# Side-chain swaps in a nanobody against a Pseudomonas response regulator

The target, a Pseudomonas response regulator: MTEHKVAILLIEDDIATQILVRDVLECSGYTCTTVGSAEAGMRLLEAFKPALILLDINLPGMDGVTAARQLKSAPQTRSIKLIGMSAHALINEISQIETADFDDFITKPFSYKALLQVVEAQLAKS

The starting nanobody, numbered sequentially along its chain: QVQLQESGGGLVQAGGSLRLSCAASGSIFRINNMGWYRQAPGKQREFVAISMPFQNNYAGSVKGRFTISRDNAKNTVYLQMNSLEPEDTAVYYCNVEDSRDEYWGQGTQVTVSA

Co-folded model of the target and the binder:
């Protein structure tokens, strides 16, 4: 019998960041599934519903702002907590108009403690 | 590059069974998820089943009739399809996600006659 853990989806094209985030989350008792593009993330969300999505804003192909808008507009995914990951400069540029699609943000580079604090805070809001 | 080879499709009468397989080869980084989607003529592609490291999930229309499994040593995913119905008729596509990208097979035809 498989123990059910809280599932987190990471949408991030940088492999080093994928490994870091997965390791931190799994050591803290979450499961973490990673995909390298917003398109692959949308496909996977047809197959399962994570409790939370970590979304890099700067992605090749469909960017993270566009992905966030699509996720929040669809009934199947709009209730999923969505945390944006971005460099400080990008967050400043988007915070005026487009932050409404995200539930929170984390700034790169981040410590594992900062990552866990944002994730735990969003999951506590259920 | 990654290549997917599906097999196991064909013609079967309603109530019958088929087993699909999909073997992934090539420059695979690290397979996370392997799954099956299908597309009937004139319809949109739809999800069928997925094998993830922590759970398997199924579309409601196939739950209880189809079983997904994988052999990680062979990078192969299987779909056991029992109690087949004519509405299961479609081209079945393998989908593999390896943390970098997603890959699709060329598809295998499944035809279920009444």
């Amino acid at each position: 019998m498989t123990e059910h853990k809280v599932a987190i989806l990471l949408i991030e094209d940088d492999i080093a960041t994928q490994i870091l985030v997965r390791d931190v989350l799994e050591c803290s008792g979450y499961t973490c599934t990673t995909v390298g593009s917003a398109e692959a993330g949308m496909r996977l969300l047809e197959a399962f519903k994570p409790a939370l999505i970590l979304l890099d804003i700067n992605l090749p192909g469909m960017d993270g702002v566009t992905a966030a808008r699509q996720l929040k507009s669809a009934p199947q995914t709009r209730s999923i907590k969505l945390i944006g990951m971005s460099a400080h400069a990008l967050i400043n540029e988007i915070s005026q108009i487009e932050t409404a699609d995200f539930d929170d943000f984390i700034t790169k580079p981040f410590s594992y403690k900062a990552l866990l604090q944002v994730v735990e805070a969003q999951l506590a809001k259920s | 590059q990654v290549q997917l080879q599906e097999s196991g499709g064909g013609l079967v009468q309603a109530g019958g069974s088929l087993r699909l397989s999909c073997a992934a080869s090539g420059s695979i980084f690290r397979i996370n998820n392997m799954g099956w989607y299908r597309q009937a003529p004139g319809k949109q592609r739809e999800f069928v089943a997925i094998s993830m490291p922590f759970q398997n999930n199924y579309a409601g229309s196939v739950k209880g009739r189809f079983t997904i499994s994988r052999d990680n040593a062979k990078n192969t995913v299987y779909l056991q399809m029992n109690s087949l119905e004519p509405e299961d008729t479609a081209v079945y596509y393998c989908n593999v996600e390896d943390s970098r990208d997603e890959y699709w097979g060329q598809g295998t035809q499944v035809t279920v006659s009444a």

All structures and outcomes here are computed predictions, and none has been checked by experiment.

## Serine 99 to threonine

Problem: Does threonine at position 99, in the binder's CDR3, improve on the starting design?

Solution: The mutant ranks worse. The backbone of Ser99 hydrogen-bonds to target Gln18 and Gly36, whereas the mutant has no reliable placement on the target. Threonine's branch next to the backbone may disturb that arrangement. The starting design remains the incumbent.

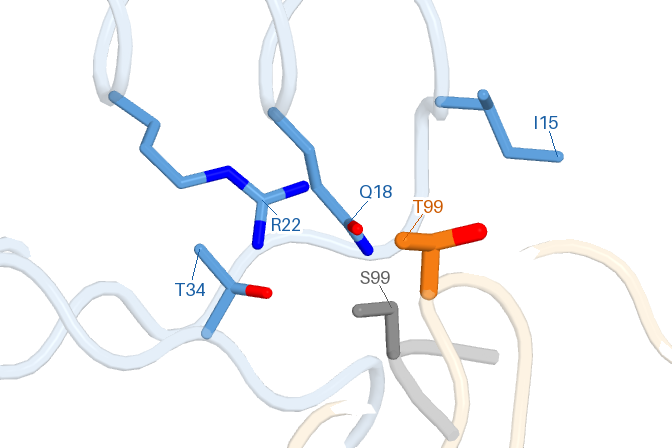
Serine 99 to threonine near target Gln18 and Thr34, with the old side chain gray, the new one orange and target residues blue. Only one of the repeated predictions is pictured each time, with dashes for its possible hydrogen bonds; the text goes by what most predictions agree on, which may be fewer bonds.

## Asparagine 32 to aspartate

Problem: What happens when Asn32 in CDR1 takes on a negative charge?

Solution: This mutant ranks better and becomes the incumbent. Asn32 hydrogen-bonds to target Thr34, including its backbone, while Asp32 only grazes that strand residue. The contacts do not explain the gain, though attraction to nearby target Arg22 might contribute.

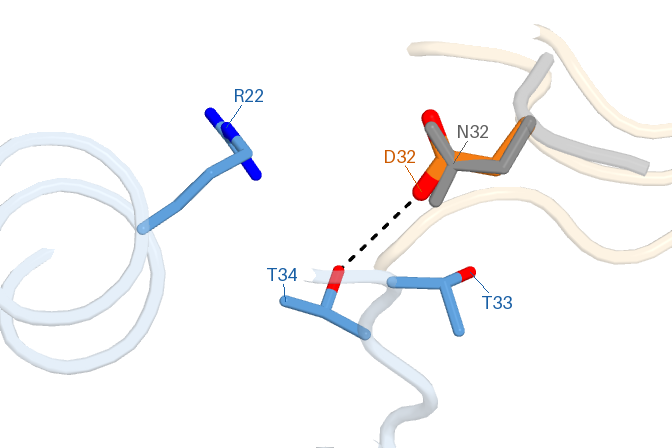
Asparagine 32 to aspartate beside target Arg22, Thr33 and Thr34.

## Methionine 52 to leucine, serine 99 to leucine

Problem: How do leucines at position 52 in CDR2 and 99 in CDR3 fare together?

Solution: The pair is predicted to weaken binding greatly. In the incumbent, Met52 rests against target Phe48 and Ser99 makes its backbone hydrogen bonds. The mutant's position is too uncertain to show which swap is responsible.

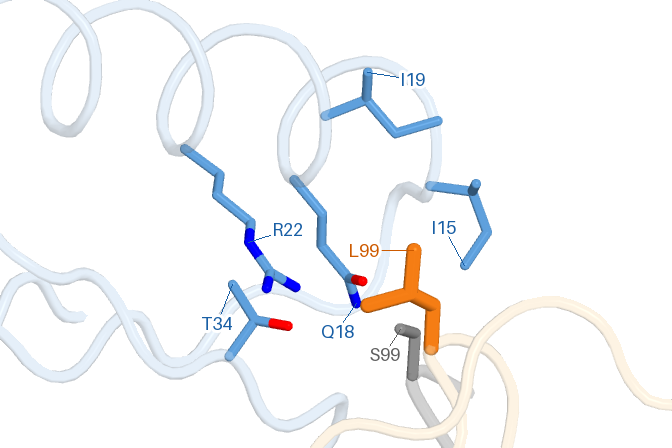
Serine 99 to leucine near target Ile15, Gln18 and Ile19.

## Phenylalanine 54 to histidine, serine 99 to leucine, arginine 100 to lysine

Problem: What follows from combining His54 in CDR2 with Leu99 and Lys100 in CDR3?

Solution: The mutant ranks far worse. The incumbent's Phe54 lies against target Thr31, Thr33 and Phe48, and its Arg100 against target Ile15. No dependable complex emerges after the swaps. Polar histidine may suit the Phe54 patch poorly, but its effect is not isolated.

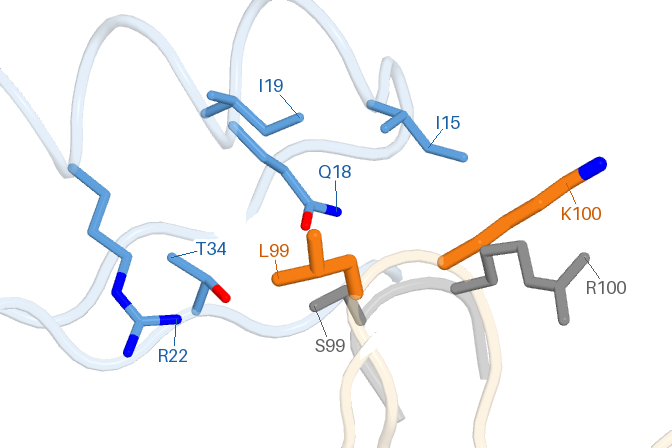
Serine 99 to leucine and arginine 100 to lysine near target Ile15 and Gln18.

## Phenylalanine 54 to histidine, serine 99 to leucine

Problem: How do His54 and Leu99 perform with Arg100 left in place?

Solution: They are predicted to be harmful, though less so than with Lys100. Once more the binder finds no settled position, leaving the packing at 54 and the hydrogen bonds at 99 in doubt. Lysine may add to the previous loss, but it is not the only cause.

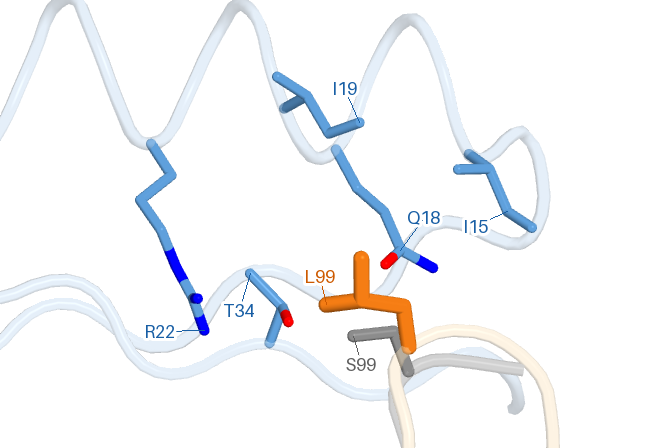
Serine 99 to leucine beside target Ile15, Gln18 and Arg22.

## Phenylalanine 29 to valine, arginine 30 to isoleucine, asparagine 33 to phenylalanine

Problem: What comes of rebuilding CDR1 with nonpolar Val29, Ile30 and Phe33?

Solution: The mutant is expected to be a much weaker binder, and its placement is unreliable. It removes Arg30's positive charge from beside target Arg22. However, it also gives up the Phe29 ring that touches target Ile15 and the Asn33 amide, which hydrogen-bonds to target Thr33. Those losses may outweigh any relief from repulsion.

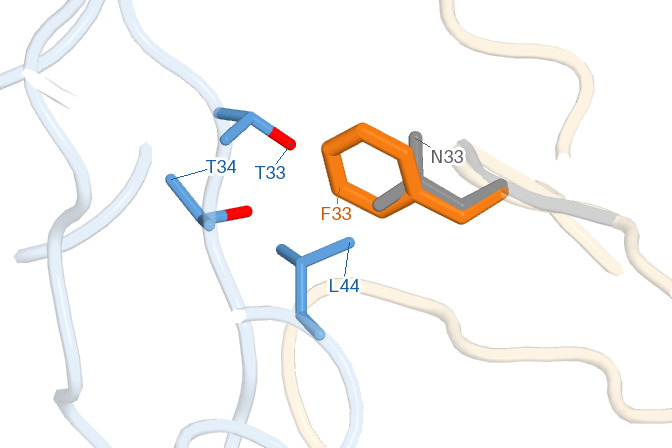
Asparagine 33 to phenylalanine, overlaid on the earlier design's pose, near target Thr33, Thr34 and Leu44.

## Phenylalanine 29 to methionine, aspartate 32 to leucine, phenylalanine 54 to leucine

Problem: How does the binder respond to Met29 and Leu32 in CDR1 plus Leu54 in CDR2?

Solution: It ranks far worse, with no trustworthy docking arrangement. The rings that meet target Ile15 and Phe48 both disappear, as does the favored charge near target Thr34. Staying nonpolar at 29 and 54 may not be enough, although the swaps cannot be judged separately.

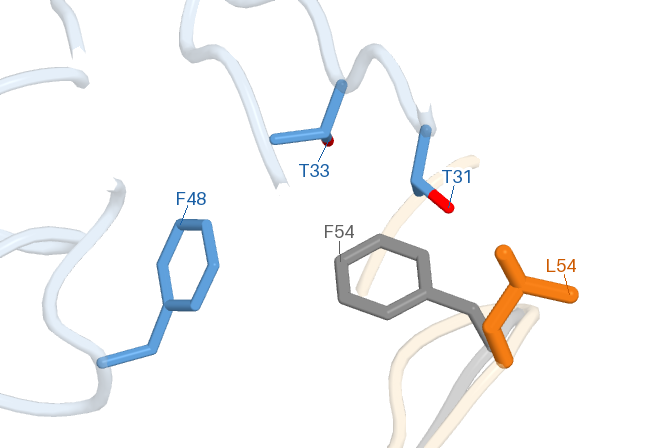
Phenylalanine 54 to leucine, overlaid on the earlier design's pose, near target Thr31, Thr33 and Phe48.

## Methionine 52 to leucine, arginine 100 to lysine

Problem: What is the effect of two conservative swaps, Leu52 in CDR2 and Lys100 in CDR3?

Solution: Together they are predicted to weaken binding. Leu52 takes over methionine's contact with target Phe48, Lys100 still touches target Ile15, and binder Asn33 now reaches target Leu44. Nothing in these contacts accounts for the decline.

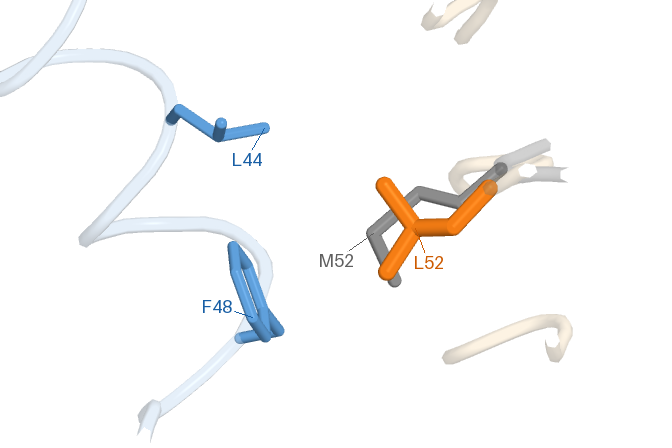
Methionine 52 to leucine beside target Leu44 and Phe48.

## Phenylalanine 29 to leucine, asparagine 33 to glutamate, phenylalanine 54 to histidine

Problem: Where do Leu29 and Glu33 in CDR1, with His54 in CDR2, leave the design?

Solution: The combination is predicted to be very harmful, and the complex is poorly defined. Both phenylalanine rings are replaced, and a longer, charged side chain succeeds the amide bonded to target Thr33. That charge may be unwelcome near nonpolar target Leu44, but any of the swaps could be at fault.

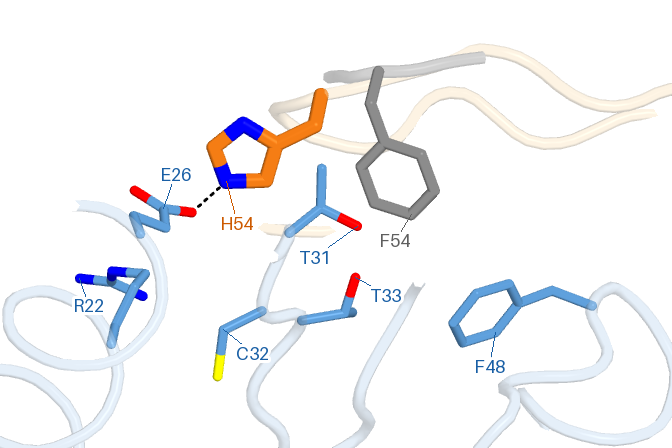
Phenylalanine 54 to histidine near target Thr31, Thr33 and Phe48.

## Arginine 30 to leucine, aspartate 32 to isoleucine, phenylalanine 54 to tryptophan

Problem: What if CDR1 trades charges for Leu30 and Ile32 while CDR2 gains the larger Trp54?

Solution: The mutant ranks far worse and cannot be placed with confidence. Removing Arg30 from beside target Arg22 does not rescue the set. Tryptophan might crowd the patch around target Phe48, or isoleucine might suit polar target Thr34 less than aspartate does.

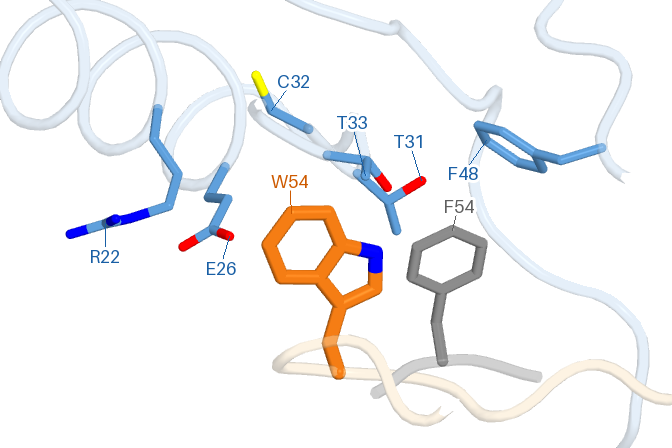
Phenylalanine 54 to tryptophan near target Thr31, Thr33 and Phe48.

## Methionine 52 to leucine, glutamate 97 to methionine, arginine 100 to lysine

Problem: What changes when Met97 in CDR3 joins Leu52 and Lys100?

Solution: This mutant is predicted to strengthen binding greatly, and all three swaps enter the incumbent. Glu97 touches target Val35, whereas Met97 nestles against Ala40, Arg43 and Leu44 on a target helix. Leu52 keeps target Phe48, and Lys100 keeps target Ile15 while adding a hydrogen bond to the backbone of target Asp13. Binder Asn33 and Glu102 gain packing against target Leu44 and Arg43, respectively.

Because Leu52 and Lys100 rank worse without it, Met97 makes the difference. A flexible, uncharged side chain probably suits this largely nonpolar surface better than a carboxylate, which is costly to bury.

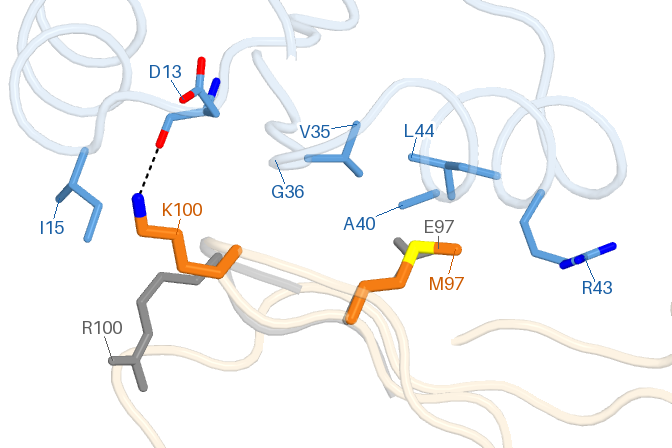
Glutamate 97 to methionine and arginine 100 to lysine among target Asp13, Ile15, Ala40, Arg43 and Leu44.

## Glutamine 55 to glutamate, serine 99 to leucine

Problem: How do Glu55 in CDR2 and Leu99 in CDR3 affect the new incumbent?

Solution: They are predicted to be harmless but rank about the same, so neither is adopted. Position 55 only brushes target Phe48 either way. Leu99 preserves the backbone bond to target Gln18 and adds contact with target Ile15, while binder Phe54 picks up target Thr33. Leucine at 99 can therefore be accommodated in this background.

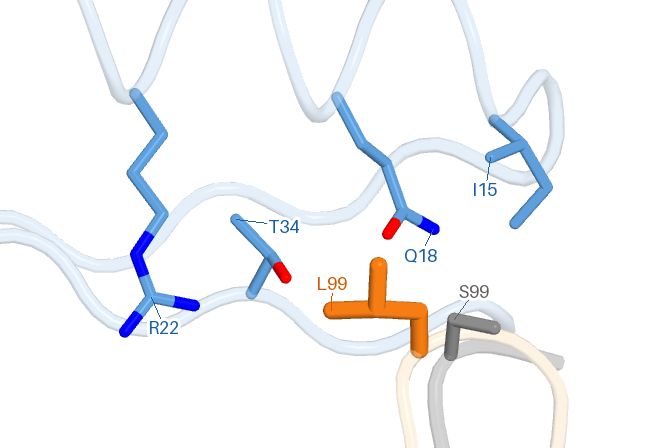
Serine 99 to leucine near target Ile15 and Gln18.

## Asparagine 57 to phenylalanine, methionine 97 to alanine

Problem: What results from a bulkier Phe57 in CDR2 and a smaller Ala97 in CDR3?

Solution: A much weaker binder is expected, and no convincing complex forms. Phenylalanine has no side-chain donor to replace Asn57's hydrogen bond to the backbone of target Ala47. Alanine is probably too short to cover target Ala40, Arg43 and Leu44 as Met97 does. Either loss could matter.

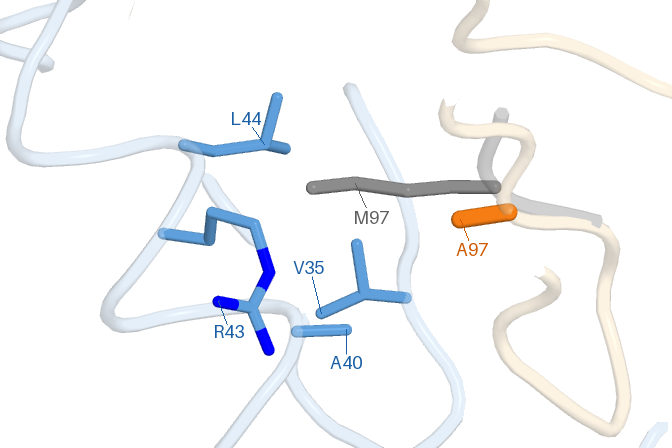
Methionine 97 to alanine facing target Ala40, Arg43 and Leu44.

## Asparagine 33 to leucine

Problem: Does CDR1 benefit from leucine, similar in size but nonpolar, at position 33?

Solution: The swap ranks far worse. Leu33 retains asparagine's contact with target Leu44 and adds target Thr33, but binder Phe29 loses target Ile15. This suggests that the local fit comes at the price of shifting the loop.

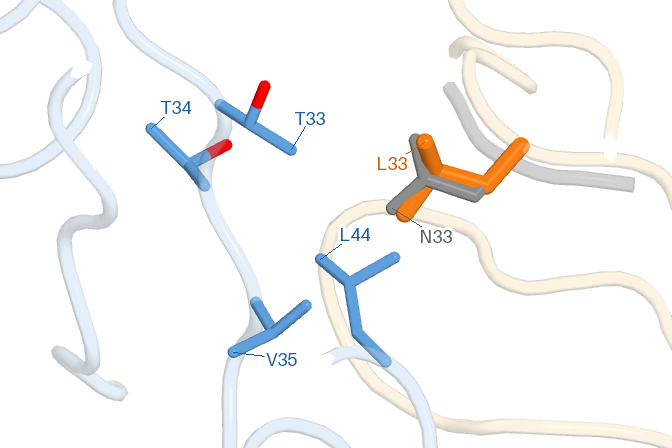
Asparagine 33 to leucine near target Thr33, Val35 and Leu44.

## Arginine 30 to glycine, asparagine 33 to valine

Problem: How does CDR1 fare with the smaller Gly30 and Val33?

Solution: The pair is predicted to be harmful. Gly30 removes the like charge near target Arg22 but makes no lasting contact, and Val33 still meets target Leu44. Binder Phe29 again leaves target Ile15, hinting that Asn33 helps position the loop, although glycine could also loosen it.

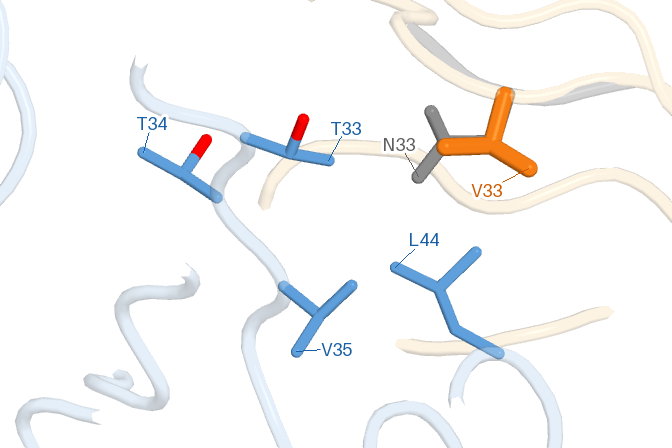
Asparagine 33 to valine near target Thr33 and Leu44.

## Isoleucine 28 to leucine, serine 99 to leucine

Problem: What happens when Leu99 in CDR3 is paired with Leu28 in CDR1?

Solution: The mutant is expected to be a stronger binder and takes over as incumbent with both swaps. Position 28 has no stable target contact before or after. Leu99 keeps the backbone bond to target Gln18, adds one to target Gly36 and leans on target Ile15. Binder Asp32 gains hydrogen bonds to target Thr33 and the Thr34 backbone. Binder Phe54 reaches target Thr33, while Glu102 loses its packing against target Arg43.

Leu99 brings no gain alongside Glu55, so Leu28 may help indirectly by shaping CDR1, but neither swap is tested alone.

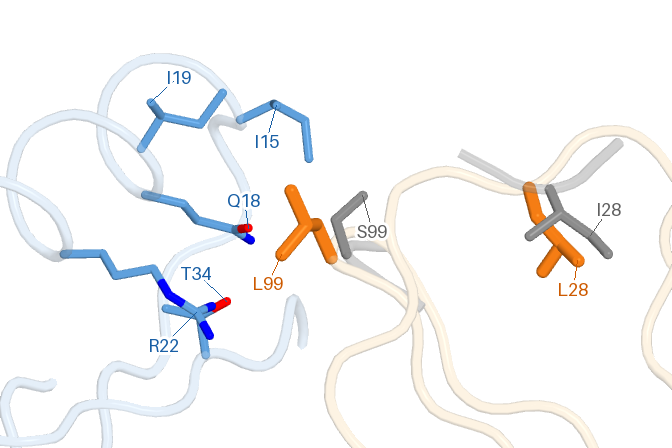
Serine 99 to leucine and isoleucine 28 to leucine, with target Ile15, Gln18 and Arg22.

## Asparagine 33 to proline

Problem: What does a rigid proline at position 33 do to CDR1?

Solution: It ranks worse. Pro33 still touches target Leu44 but lacks asparagine's hydrogen bond to target Thr33. Its neighbor Asp32 loses a salt bridge to target Arg22 and its bonds to target Thr33 and Thr34, while binder Tyr37 gains contact with target Glu46. Asparagine again appears to support the surrounding loop.

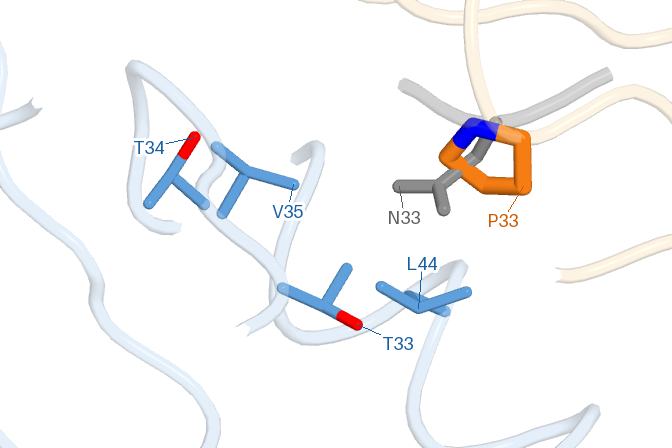
Asparagine 33 to proline near target Thr33, Thr34 and Leu44.

## What this target wants from a binder

The best design carries Leu28, Asp32, Leu52, Met97, Leu99 and Lys100. It ranks far better than the start, with a confidently predicted interface.

Its sequence is: QVQLQESGGGLVQAGGSLRLSCAASGSLFRIDNMGWYRQAPGKQREFVAISLPFQNNYAGSVKGRFTISRDNAKNTVYLQMNSLEPEDTAVYYCNVMDLKDEYWGQGTQVTVSA

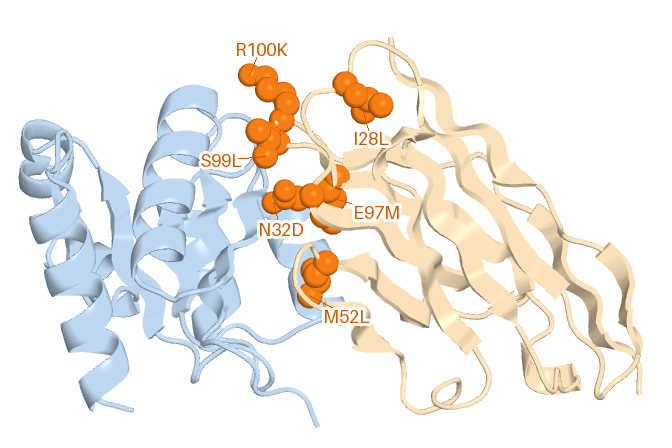
The whole final complex, with the target pale blue, the binder pale orange and the side chains that differ from the start as orange spheres.

The predictions most clearly favor a long, uncharged side chain at binder position 97, against target Ala40, Arg43 and Leu44. Around it, framework Tyr37 and Trp104 rest on target Arg43, and Glu102 forms a salt bridge with that arginine.

Along the target's Thr33 and Thr34 strand, they favor short polar residues: Asp32, which also pairs with target Arg22, and Asn33. Every mutant replacing either one ranks lower.

Nonpolar packing carries both flanks. Binder Phe29, Leu99 and the chain of Lys100 meet target Ile15, with the backbone at 99 bonded to target Gln18 and Gly36. On the other side, binder Phe47, Ile50, Leu52 and Phe54 cover target Ala47 and Phe48, and Asn57 bonds to the Ala47 backbone. Leu52, Leu99 and Lys100 are favored only in combination, appearing in improved mutants only when Met97 is present.

The predictions argue against nonpolar residues at 33 and threonine at 99. Replacing Phe29, Arg30, Phe54 or Asn57, or shortening Met97, also fares poorly, though that evidence comes only from combined swaps.